A tryptophan is the most distinctive feature of this binding site: a broad aromatic side chain on a helix, lying beside the edges of neighbouring strands. It belongs to a MaoC family dehydratase from Bradyrhizobium, and the sequence shown may be one domain of the whole protein. The binder is a nanobody, a single antibody domain that reaches its target mainly through three loops, CDR1 to CDR3. Every structure here is modelled, and every verdict of better or worse comes from computed interface predictions, not from measured binding.

Target sequence: MHGMNNFGLISRMITDWAYRAGAIHRRLETRWVKPVRPGDTIQPTGIVKSKQATANSRWVLIDVMVKNQNDEKVATGEAMVEFPLG

Starting nanobody: QVQLVESGGGSVQAGGSLRLSCAASGSISSLNAVGWFRQAPGKEREGVAALFILYGSTYYADSVKGRFTVSLDNAKNTVYLQMNSLKPEDTALYYCAAQEEIYFGRDPFPHFEYWGQGTQVTVSA

A model of the two together, with the target as the first chain:
């Protein structure tokens, strides 16, 4: 727990990914379905659910799933990411 | 479910050009990445080129940079690999691949989920 709860860890991983893509992580919601214990590792993944273009950007809604080291689902969620056009 | 079908492979002499096509049965615009891999006999499969659709960027292996170009035609739901200045070492089975699931905080190449059957490219000296 590097001074961050599991939500903060997921949010940072998505933000880091978005930053490398030239994008802004705008929102994350999560629903935890199993406990995450000390020593566990988690891997967030996402699938694009929808896209919406505006005059200056593209908004992408991402369905988020989080699994532990045993391939067990520990959370679901939704992230919103904004990609600047151009 | 995305199905991928490659075409455009064949035999060509060194210095020649080929254009590979990859037709998809599902929408490419909702994927994270689409790319091209190749495998020569007795070698490991390697990434050649990729188009990261959400990012709007491209990747090329050093061995093909400046000679190969990946592109997408959204209207035809088709990815292309234009291969110019071909060399005998480009001889391989070329695969189209697609990634739907984004792995946050990891290299995307090892996680391509959908694969075509491959198209052979043979470059003679």
């Amino acid at each position: 727990m590097h001074g961050m709860n599991n939500f903060g860890l997921i949010s940072r991983m998505i933000t880091d990914w978005a930053y490398r893509a030239g994008a802004i992580h705008r929102r994350l919601e999560t629903r935890w379905v199993k406990p995450v214990r000390p020593g566990d590792t988690i891997q967030p993944t996402g699938i694009v659910k929808s896209k919406q273009a505006t005059a200056n950007s593209r908004w992408v809604l991402i369905d988020v799933m989080v699994k532990n080291q045993n391939d067990e689902k520990v959370a679901t969620g939704e992230a919103m990411v904004e990609f600047p056009l151009g | 479910q995305v199905q991928l079908v490659e075409s455009g492979g064949g035999s060509v002499q060194a210095g020649g050009s080929l254009r590979l096509s990859c037709a998809a049965s599902g929408s490419i615009s909702s994927l994270n990445a689409v790319g091209w891999f190749r495998q020569a006999p007795g070698k490991e499969r390697e990434g050649v080129a990729a188009l990261f659709i959400l990012y709007g960027s491209t990747y090329y292996a050093d061995s093909v940079k400046g000679r190969f170009t990946v592109s997408l035609d959204n209207a035809k739901n088709t990815v292309y690999l234009q291969m110019n200045s071909l060399k005998p070492e480009d001889t391989a089975l070329y695969y189209c691949a697609a990634q739907e699931e984004i792995y946050f905080g990891r290299d995307p190449f090892p996680h391509f989920e959908y694969w075509g059957q491959g198209t052979q490219v043979t470059v003679s000296a």

Residues are numbered sequentially along each chain as shown, not by an antibody numbering scheme.

The tryptophan is the target's Trp17. Met13, Ile14, Arg20 and Ala21 share its helical face, while the strands contribute Gln43, Pro44, Thr45, Gly46, Ile47 and Val48, with Lys51, Arg58, Val60, Ile62 and Phe83 further out. The site is thus a greasy centre with polar and positively charged surroundings.

In the starting model, the binder's CDR3 covers most of this surface. Its Phe104 lies against Met13, Ile14, Trp17 and the strand from Pro44 to Gly46. Ile102 touches Trp17 and Gly46, Tyr103 rests on Gln43 and Thr45, and the side chain of Glu101 hydrogen-bonds to Thr45. From CDR2, Leu54 and Tyr55 reach the area around Phe83. This design is the first baseline.

## Step 1: phenylalanine 52 to tyrosine

Seemingly, the variant with phenylalanine 52 changed to tyrosine has a higher predicted affinity for the target than the baseline. Position 52 lies in CDR2, where the phenylalanine makes no lasting contact. The new tyrosine just grazes the target's Arg20, and its added hydroxyl may suit that polar neighbour. Other changes could matter as much: Ile102 now reaches Ile62, and the backbone of Gly105 hydrogen-bonds to Met13 and Arg20, while Ser29 loses its backbone bond to Lys51 and Glu100 leaves Ile47. The mutation is kept, and this variant becomes the baseline.

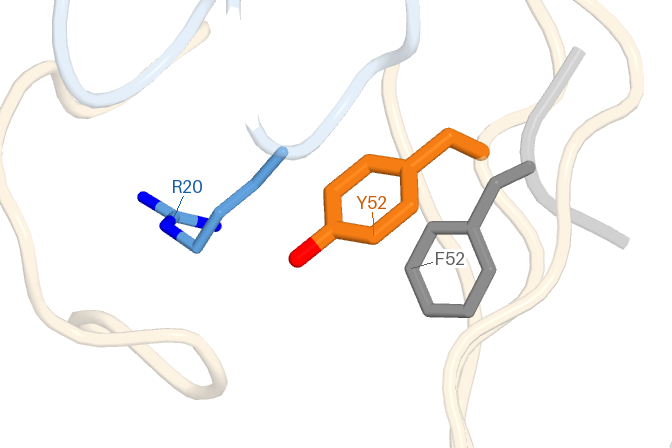
Phenylalanine 52 to tyrosine, with the old side chain in gray, the new one in orange and the target's Arg20 in blue. Only one of the repeated predictions is pictured each time, with dashes for its possible hydrogen bonds; only those that persist from model to model count as bonds in the text.

## Step 2: phenylalanine 104 to valine

The predicted outcome of mutating phenylalanine 104 to valine is a large loss of binding to the target. In the baseline this CDR3 residue lies over Met13, Ile14, Trp17, Pro44, Thr45, Gly46 and Ile62, and its backbone hydrogen-bonds to Gln43 and Pro44. The model finds no trustworthy placement for the variant, so there are no new contacts to read. Valine is hydrophobic but much smaller and lacks a ring, so it probably cannot cover the same surface. The baseline stands.

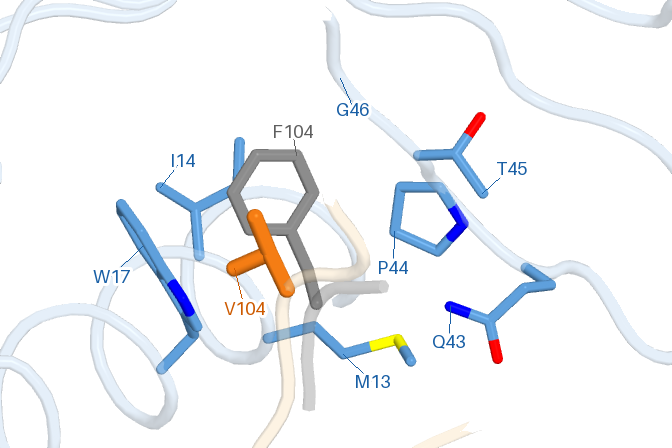
Phenylalanine 104 to valine, with the variant laid onto the earlier design's pose beside the target's Met13, Ile14, Trp17, Gln43, Pro44, Thr45 and Gly46.

## Step 3: aspartate 107 to glutamate

The reading for aspartate 107 to glutamate is a probable loss of predicted affinity, plain but not drastic. The aspartate sits late in CDR3, and its backbone hydrogen-bonds to the target's Arg20. The glutamate has no lasting contact. Nearby, Ile102 withdraws from Ile62, Gly105 loses its backbone bond to Met13, and Arg106 no longer rests on Asp16. Both residues carry a negative charge, so charge alone does not explain the result; the longer side chain may disturb how this part of the loop settles. The baseline is unchanged.

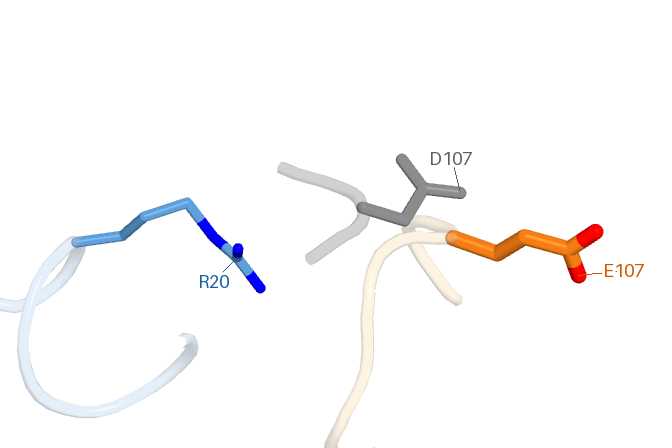
Aspartate 107 to glutamate, shown with the target's Arg20.

## Step 4: phenylalanine 104 to alanine

Phenylalanine 104 to alanine, compared with the baseline, is predicted to reduce affinity for the target by a wide margin. The phenylalanine being replaced spans the helix residues Met13, Ile14 and Trp17 and the strand from Pro44 to Gly46. Alanine keeps only a methyl group, and again the model reaches no dependable placement. The likely reason is size: too little side chain remains to fill the space beside Trp17. The mutation is dropped.

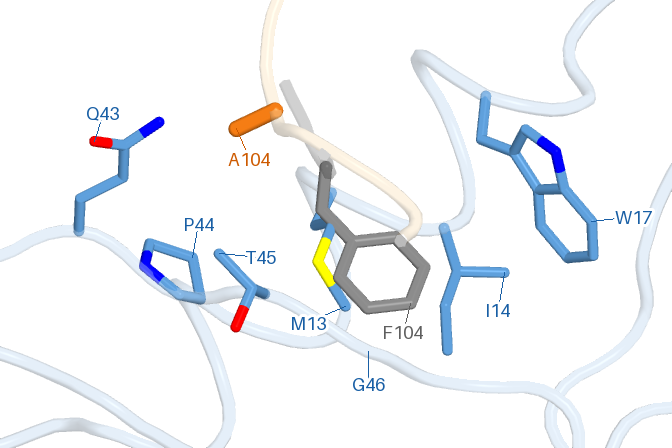
Phenylalanine 104 to alanine, shown with the target's Met13, Ile14, Trp17, Gln43, Pro44, Thr45 and Gly46.

## Step 5: arginine 106 to glycine

The variant with arginine 106 changed to glycine shows poorer predicted binding. In the baseline, this CDR3 arginine forms a salt bridge with the target's Asp16, though it also lies near the like-charged Arg12, and its backbone hydrogen-bonds to Arg20. Glycine keeps none of these contacts. Ser29 and Glu100 regain their contacts with Lys51 and Ile47, but Tyr55 leaves Phe83, Ile102 leaves Ile62, and Gly105 loses its bond to Met13. Losing the charged partner for Asp16 plausibly contributes. The arginine stays in the baseline.

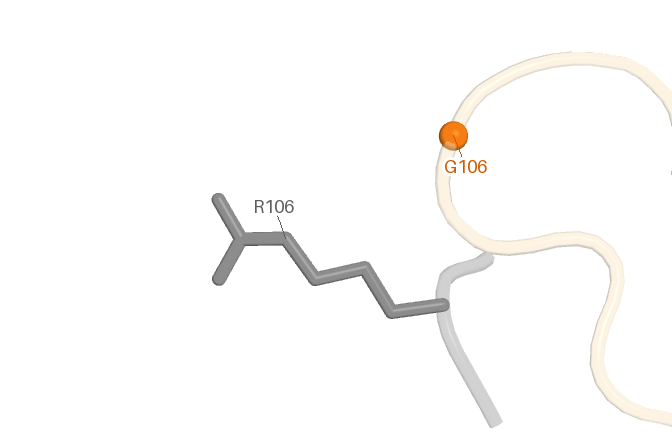
Arginine 106 to glycine, with the old binder laid onto the new pose and no target residue close enough to be drawn.

## Step 6: phenylalanine 104 to asparagine

Seemingly, with asparagine in place of phenylalanine 104, the predicted affinity for the target is far lower than the baseline's. The phenylalanine meets a mostly nonpolar surface around Met13, Ile14, Trp17 and Pro44. Asparagine is smaller and carries a polar amide, which is probably poorly matched to that setting. No reliable placement emerges from the model, so the fate of the individual contacts stays unknown. The baseline keeps its phenylalanine.

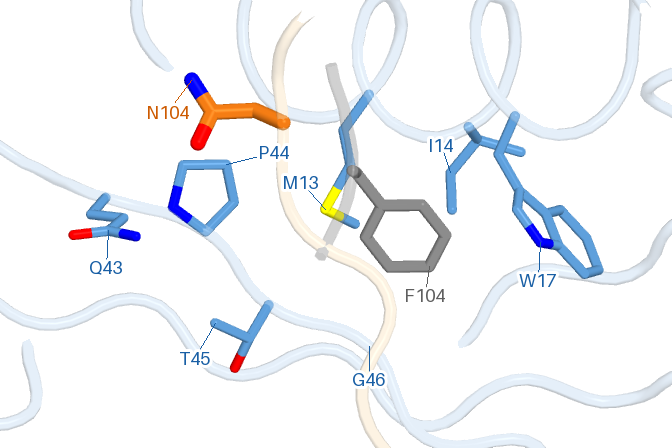
Phenylalanine 104 to asparagine, shown with the target's Met13, Ile14, Trp17, Gln43, Pro44, Thr45 and Gly46.

## Step 7: tyrosine 103 to leucine

The predicted outcome of mutating tyrosine 103 to leucine is a loss of binding to the target. The tyrosine neighbours Phe104 in CDR3 and lies across the target's Gln43 and Thr45. Leucine still rests on Thr45 but gives up Gln43. It is hydrophobic, yet it has neither the flat ring nor the hydroxyl of tyrosine, and the narrower coverage of this polar edge may account for the loss. The baseline is not altered.

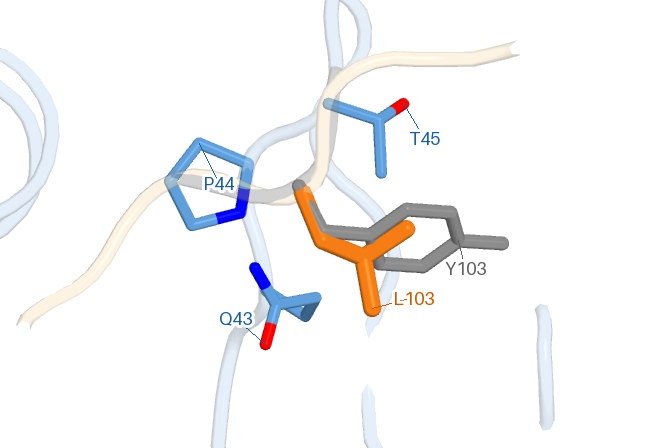
Tyrosine 103 to leucine, shown with the target's Gln43, Pro44 and Thr45.

## Step 8: tyrosine 103 to glutamate

For tyrosine 103 to glutamate, the reading is again a probable loss of predicted affinity. The tyrosine's firm packing on Gln43 and Thr45 gives way to a light brush against Gln43, Pro44 and Thr45. Ser29 regains its backbone bond to Lys51, but Ile102 parts from Ile62 and the backbone of Gly105 loses its bonds to Met13 and Arg20. A charged, flexible side chain is probably a weak substitute for an aromatic ring at this spot. The mutation is not carried forward.

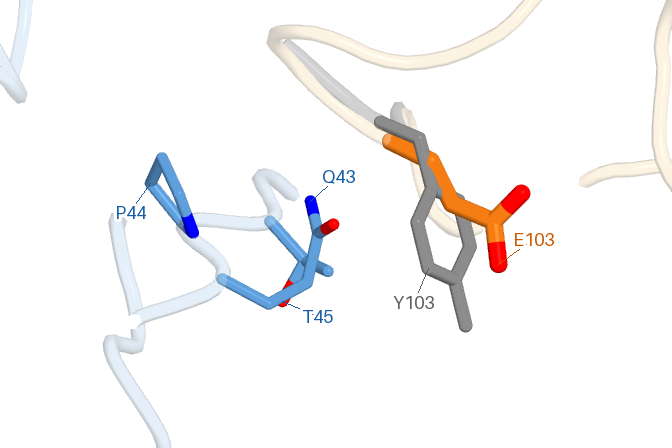
Tyrosine 103 to glutamate, shown with the target's Gln43, Pro44 and Thr45.

## Step 9: glycine 105 to phenylalanine

Glycine 105 to phenylalanine, compared with the baseline, is predicted to reduce affinity for the target. The glycine has no side chain, and its backbone hydrogen-bonds to Met13, Trp17 and Arg20. The phenylalanine keeps the backbone bond to Arg20 and adds packing on Gln43, and Ser29 again bonds to Lys51. In exchange, the neighbouring Phe104 loses its backbone bonds to Gln43 and Pro44, and Arg106 leaves Asp16. The added bulk probably shifts the loop. The glycine remains.

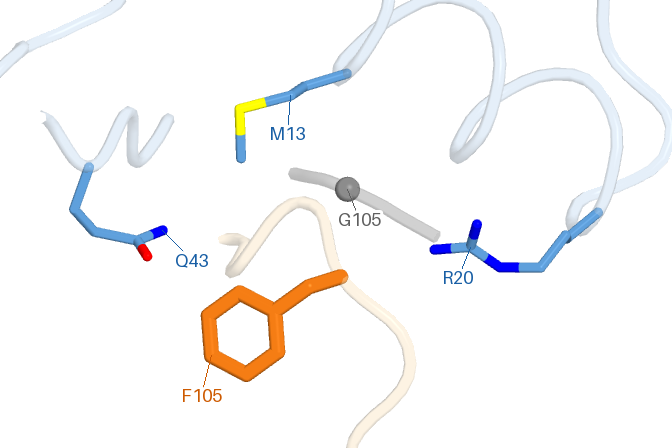
Glycine 105 to phenylalanine, shown with the target's Met13, Arg20 and Gln43.

## Step 10: isoleucine 102 to glutamine

The variant with isoleucine 102 changed to glutamine shows much poorer predicted binding. In the baseline, the isoleucine touches Trp17, Gly46 and Ile62, and its backbone pairs with that of Gly46. Glutamine preserves the backbone bond and the contact with Trp17 but loses the packing on Gly46 and Ile62. Because the backbone bond survives, the likelier problem is the side chain: a polar amide where the surroundings are largely hydrophobic. The baseline stays as it is.

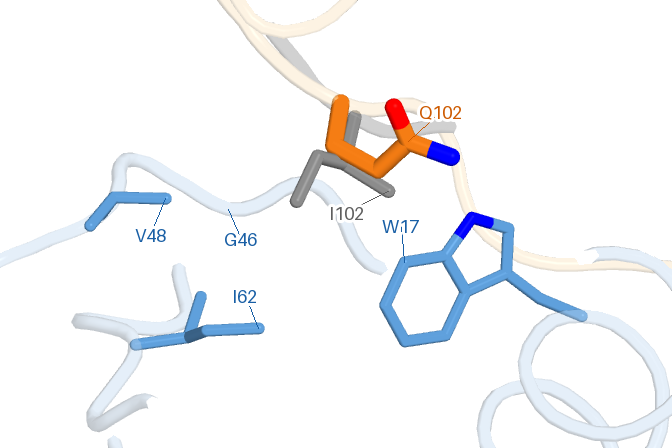
Isoleucine 102 to glutamine, shown with the target's Trp17, Gly46, Val48 and Ile62.

## Step 11: isoleucine 102 to asparagine

Seemingly, the variant with asparagine at position 102 has far lower predicted affinity for the target than the baseline with isoleucine. Asparagine, like the glutamine tried before it, retains the backbone bond to Gly46 and the contact with Trp17 while losing Gly46 and Ile62 as packing partners. Tyr55 also loses its side-chain hydrogen bond to Trp17. Asparagine is both polar and shorter than isoleucine, and either property could contribute. Isoleucine 102 is retained.

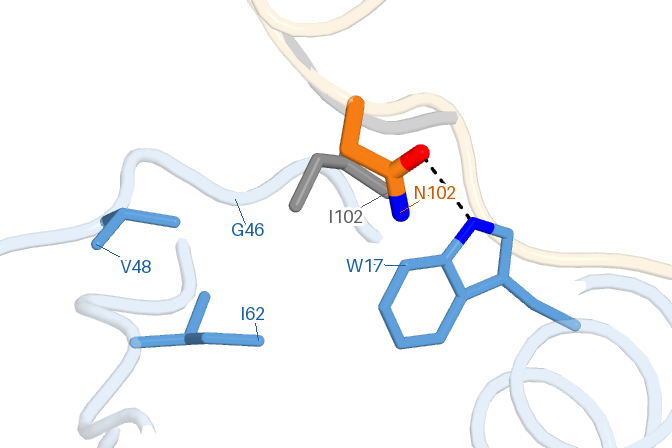
Isoleucine 102 to asparagine, shown with the target's Trp17, Gly46, Val48 and Ile62.

## Step 12: leucine 54 to phenylalanine

The predicted outcome of mutating leucine 54 to phenylalanine is no real change in binding to the target. This CDR2 leucine packs against Val48 and Lys51, and its backbone hydrogen-bonds to Arg58. The phenylalanine keeps only the packing on Lys51. That list of losses would suggest a penalty, so the contacts do not explain the even result. Both side chains are hydrophobic, which may be what matters most here. With no predicted advantage, the mutation is not adopted.

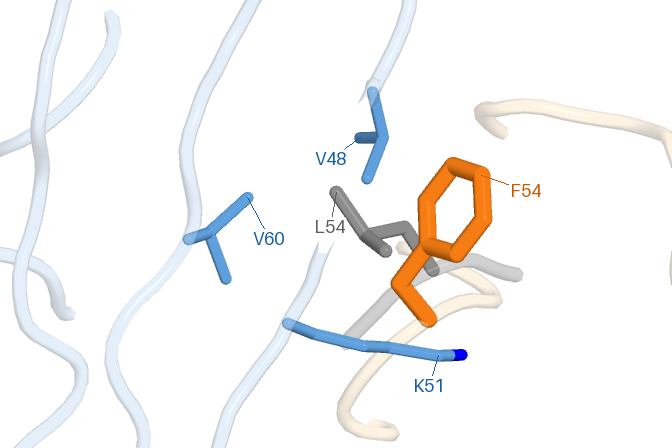
Leucine 54 to phenylalanine, shown with the target's Val48, Lys51 and Val60.

## Step 13: phenylalanine 104 to proline

For phenylalanine 104 to proline, the reading is a probable and large loss of predicted affinity. Here the variant does have a modelled placement: proline touches Met13, Gln43 and Pro44 but no longer reaches Ile14, Trp17, Thr45, Gly46 or Ile62. Around it, Asn32 gains a hydrogen bond to Trp17, Ser29 bonds to Lys51, and Ile102 moves onto Met13, while Tyr55 loses its bond to Trp17, Glu101 its bond to Thr45, and Tyr103 its packing on Gln43. A small, rigid ring probably cannot replace the larger aromatic one. The baseline holds.

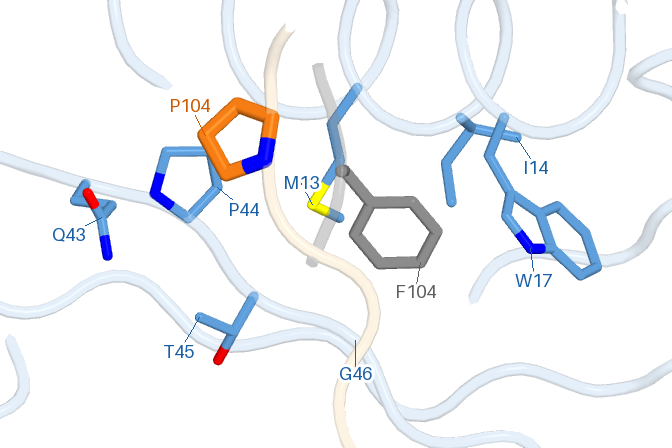
Phenylalanine 104 to proline, shown with the target's Met13, Ile14, Trp17, Gln43, Pro44, Thr45 and Gly46.

## Step 14: tyrosine 55 to phenylalanine

Tyrosine 55 to phenylalanine, compared with the baseline, is predicted to preserve affinity for the target. The CDR2 tyrosine lies against Trp17, Ala21 and Phe83 and hydrogen-bonds to Trp17 through its side chain. Phenylalanine keeps all of the packing and gives up the hydrogen bond along with the hydroxyl; Pro108 meanwhile comes to rest on Arg20. The shared aromatic ring probably does most of the work at this position. The baseline keeps its tyrosine.

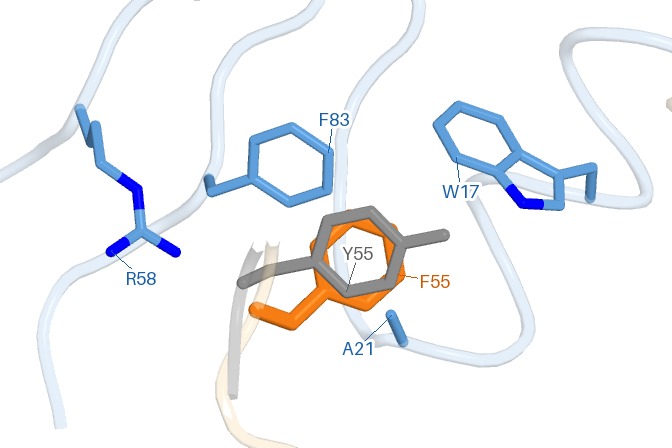
Tyrosine 55 to phenylalanine, shown with the target's Trp17, Ala21, Arg58 and Phe83.

## Step 15: proline 110 to alanine

The variant with proline 110 changed to alanine shows better predicted binding. Neither residue makes a lasting contact with the target, so any benefit must be indirect. Elsewhere in CDR3, the backbone of Phe104 now bonds to Arg20, and Arg106 packs on Arg20 despite their like charges. Against that, Tyr55 loses its bond to Trp17, Tyr103 leaves Thr45, and Phe104 leaves Met13. Alanine is less rigid than proline and may let the loop settle differently, but the contacts do not settle the matter. This variant, which also carries tyrosine 52, is the new baseline.

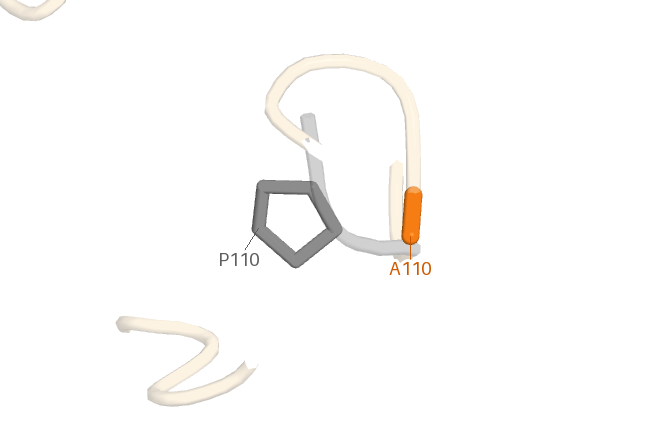
Proline 110 to alanine, with no target residue close enough to be drawn.

## Step 16: arginine 106 to proline

Seemingly, the variant with arginine 106 changed to proline has the same predicted affinity for the target as the new baseline. In that baseline the arginine no longer bridges to Asp16; it packs on Arg20, a residue of like charge. Proline merely skims Arg20, and Tyr55 loses its packing on Trp17. Relief from the charge repulsion may offset the lost contact. The arginine is kept, since the swap offers no predicted gain.

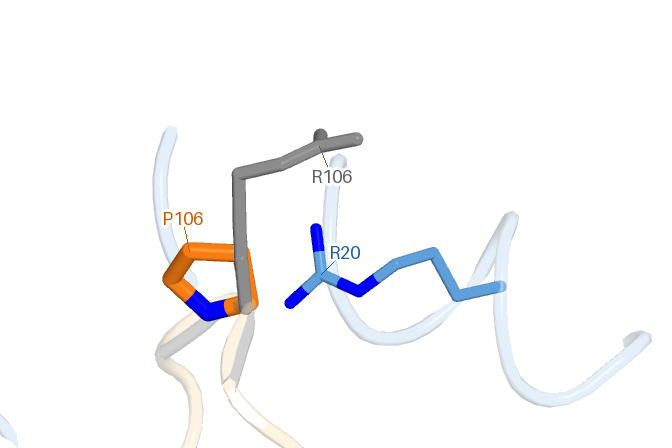
Arginine 106 to proline, shown with the target's Arg20.

## Step 17: isoleucine 102 to proline

The predicted outcome of mutating isoleucine 102 to proline is a severe loss of binding to the target. The isoleucine still packs on Trp17, Gly46 and Ile62, with its backbone paired to Gly46. For the proline variant the model offers no placement worth trusting. Proline is not strongly polar, so polarity is an unlikely cause; its rigid ring restricts the backbone, which may be incompatible with the loop's course along the strand. The baseline is unaffected.

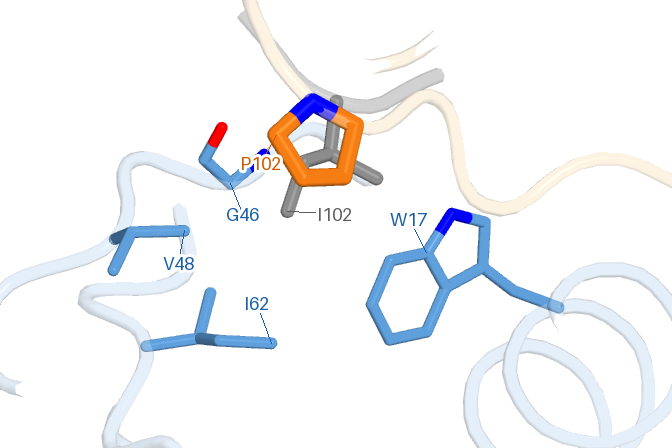
Isoleucine 102 to proline, shown with the target's Trp17, Gly46, Val48 and Ile62.

## Step 18: phenylalanine 104 to leucine

For phenylalanine 104 to leucine, the reading is a probable loss of predicted affinity, and a large one. In the current baseline the phenylalanine packs on Ile14, Trp17, Pro44, Thr45 and Gly46, and its backbone bonds to Arg20. Leucine is hydrophobic and fairly large, yet its variant too lacks a dependable modelled placement. Greasiness alone therefore seems insufficient here; the flat aromatic ring is probably part of the requirement. Phenylalanine stays.

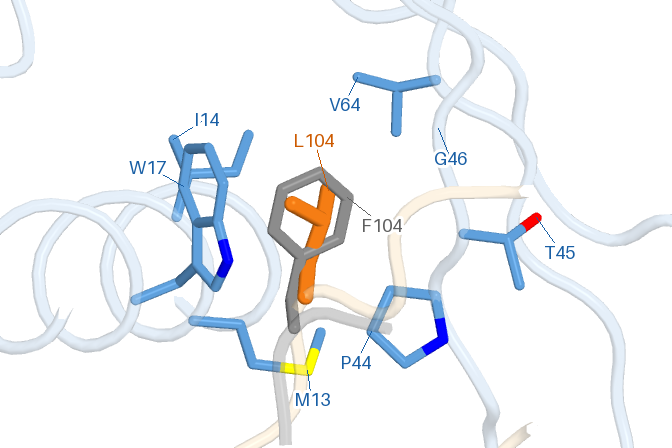
Phenylalanine 104 to leucine, shown with the target's Met13, Ile14, Trp17, Pro44, Thr45, Gly46 and Val64.

## Step 19: glycine 105 to arginine

Glycine 105 to arginine, compared with the baseline, is predicted to reduce affinity for the target. The backbone bond to Arg20 persists, and the new side chain even hydrogen-bonds to Gln43. Leu54 also gains packing on Lys51 and Val60, and the backbone of Tyr103 bonds to Gln43. However, Phe104 loses its backbone bond to Arg20, and Tyr55 leaves Trp17. Placing another positive charge near Arg20 is a plausible cost. The mutation is set aside.

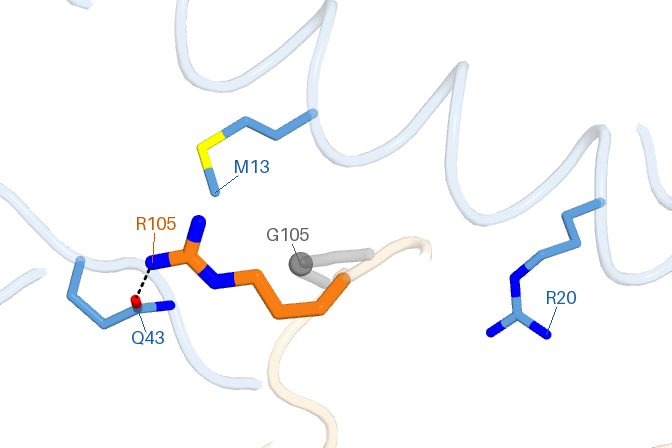
Glycine 105 to arginine, shown with the target's Met13, Arg20 and Gln43.

## The best design

The best design overall is the baseline set at step 15, which combines tyrosine 52 with alanine 110. It is predicted to bind far better than the starting nanobody, although confidence in its modelled interface is only moderate.

Final nanobody: QVQLVESGGGSVQAGGSLRLSCAASGSISSLNAVGWFRQAPGKEREGVAALYILYGSTYYADSVKGRFTVSLDNAKNTVYLQMNSLKPEDTALYYCAAQEEIYFGRDPFAHFEYWGQGTQVTVSA

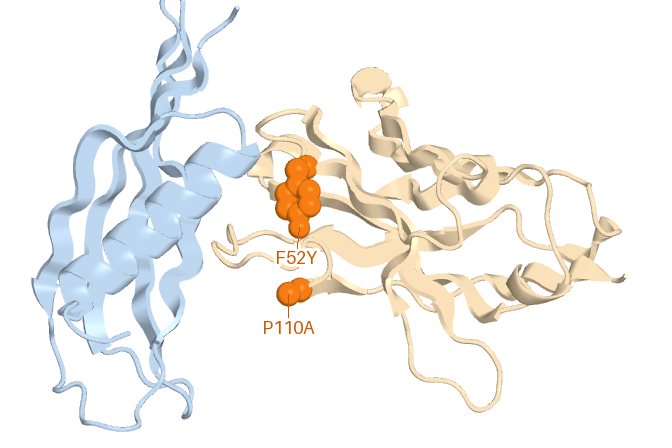
The whole final complex, with the target in pale blue, the binder in pale orange and the side chains that differ from the start as orange spheres.

## What this target wants from a binder

The predictions favor a large aromatic side chain at binder position 104, set against Ile14, Trp17 and the strand from Pro44 to Gly46. Valine, alanine, asparagine, proline and leucine all fare far worse there, so neither small size, polarity nor a merely greasy side chain is a good choice.

Position 102 favors isoleucine beside Trp17, Gly46 and Ile62. Glutamine and asparagine suggest that polar groups are costly even when the backbone bond to Gly46 survives, and proline suggests that a rigid backbone is costly too. At 103, tyrosine is preferred over both leucine and glutamate along the edge formed by Gln43 and Thr45. Position 105 is best left as glycine: phenylalanine and arginine each gain a contact with Gln43 and still lose predicted affinity.

The CDR2 positions are more forgiving. Leucine or phenylalanine serves at 54, and tyrosine or phenylalanine at 55, which points to hydrophobic packing, with an aromatic ring at 55, as the main need.

Near Arg20, the lessons are less certain. Aspartate at 107 is preferred to glutamate. Arginine at 106 appears useful when it can pair with Asp16, but proline does equally well once the arginine faces Arg20 instead. The gains from tyrosine 52 and alanine 110 come with little or no direct contact, so they are better treated as helpful adjustments to this nanobody than as general rules for the target.

A last caution concerns counting contacts. The bond between Ser29 and Lys51 returns in several weaker variants, so a regained contact at the rim does not make up for trouble at the centre. The predictions favor securing the aromatic and hydrophobic core around Trp17 first, keeping the loop beside it compact, and only then adjusting the charged edge.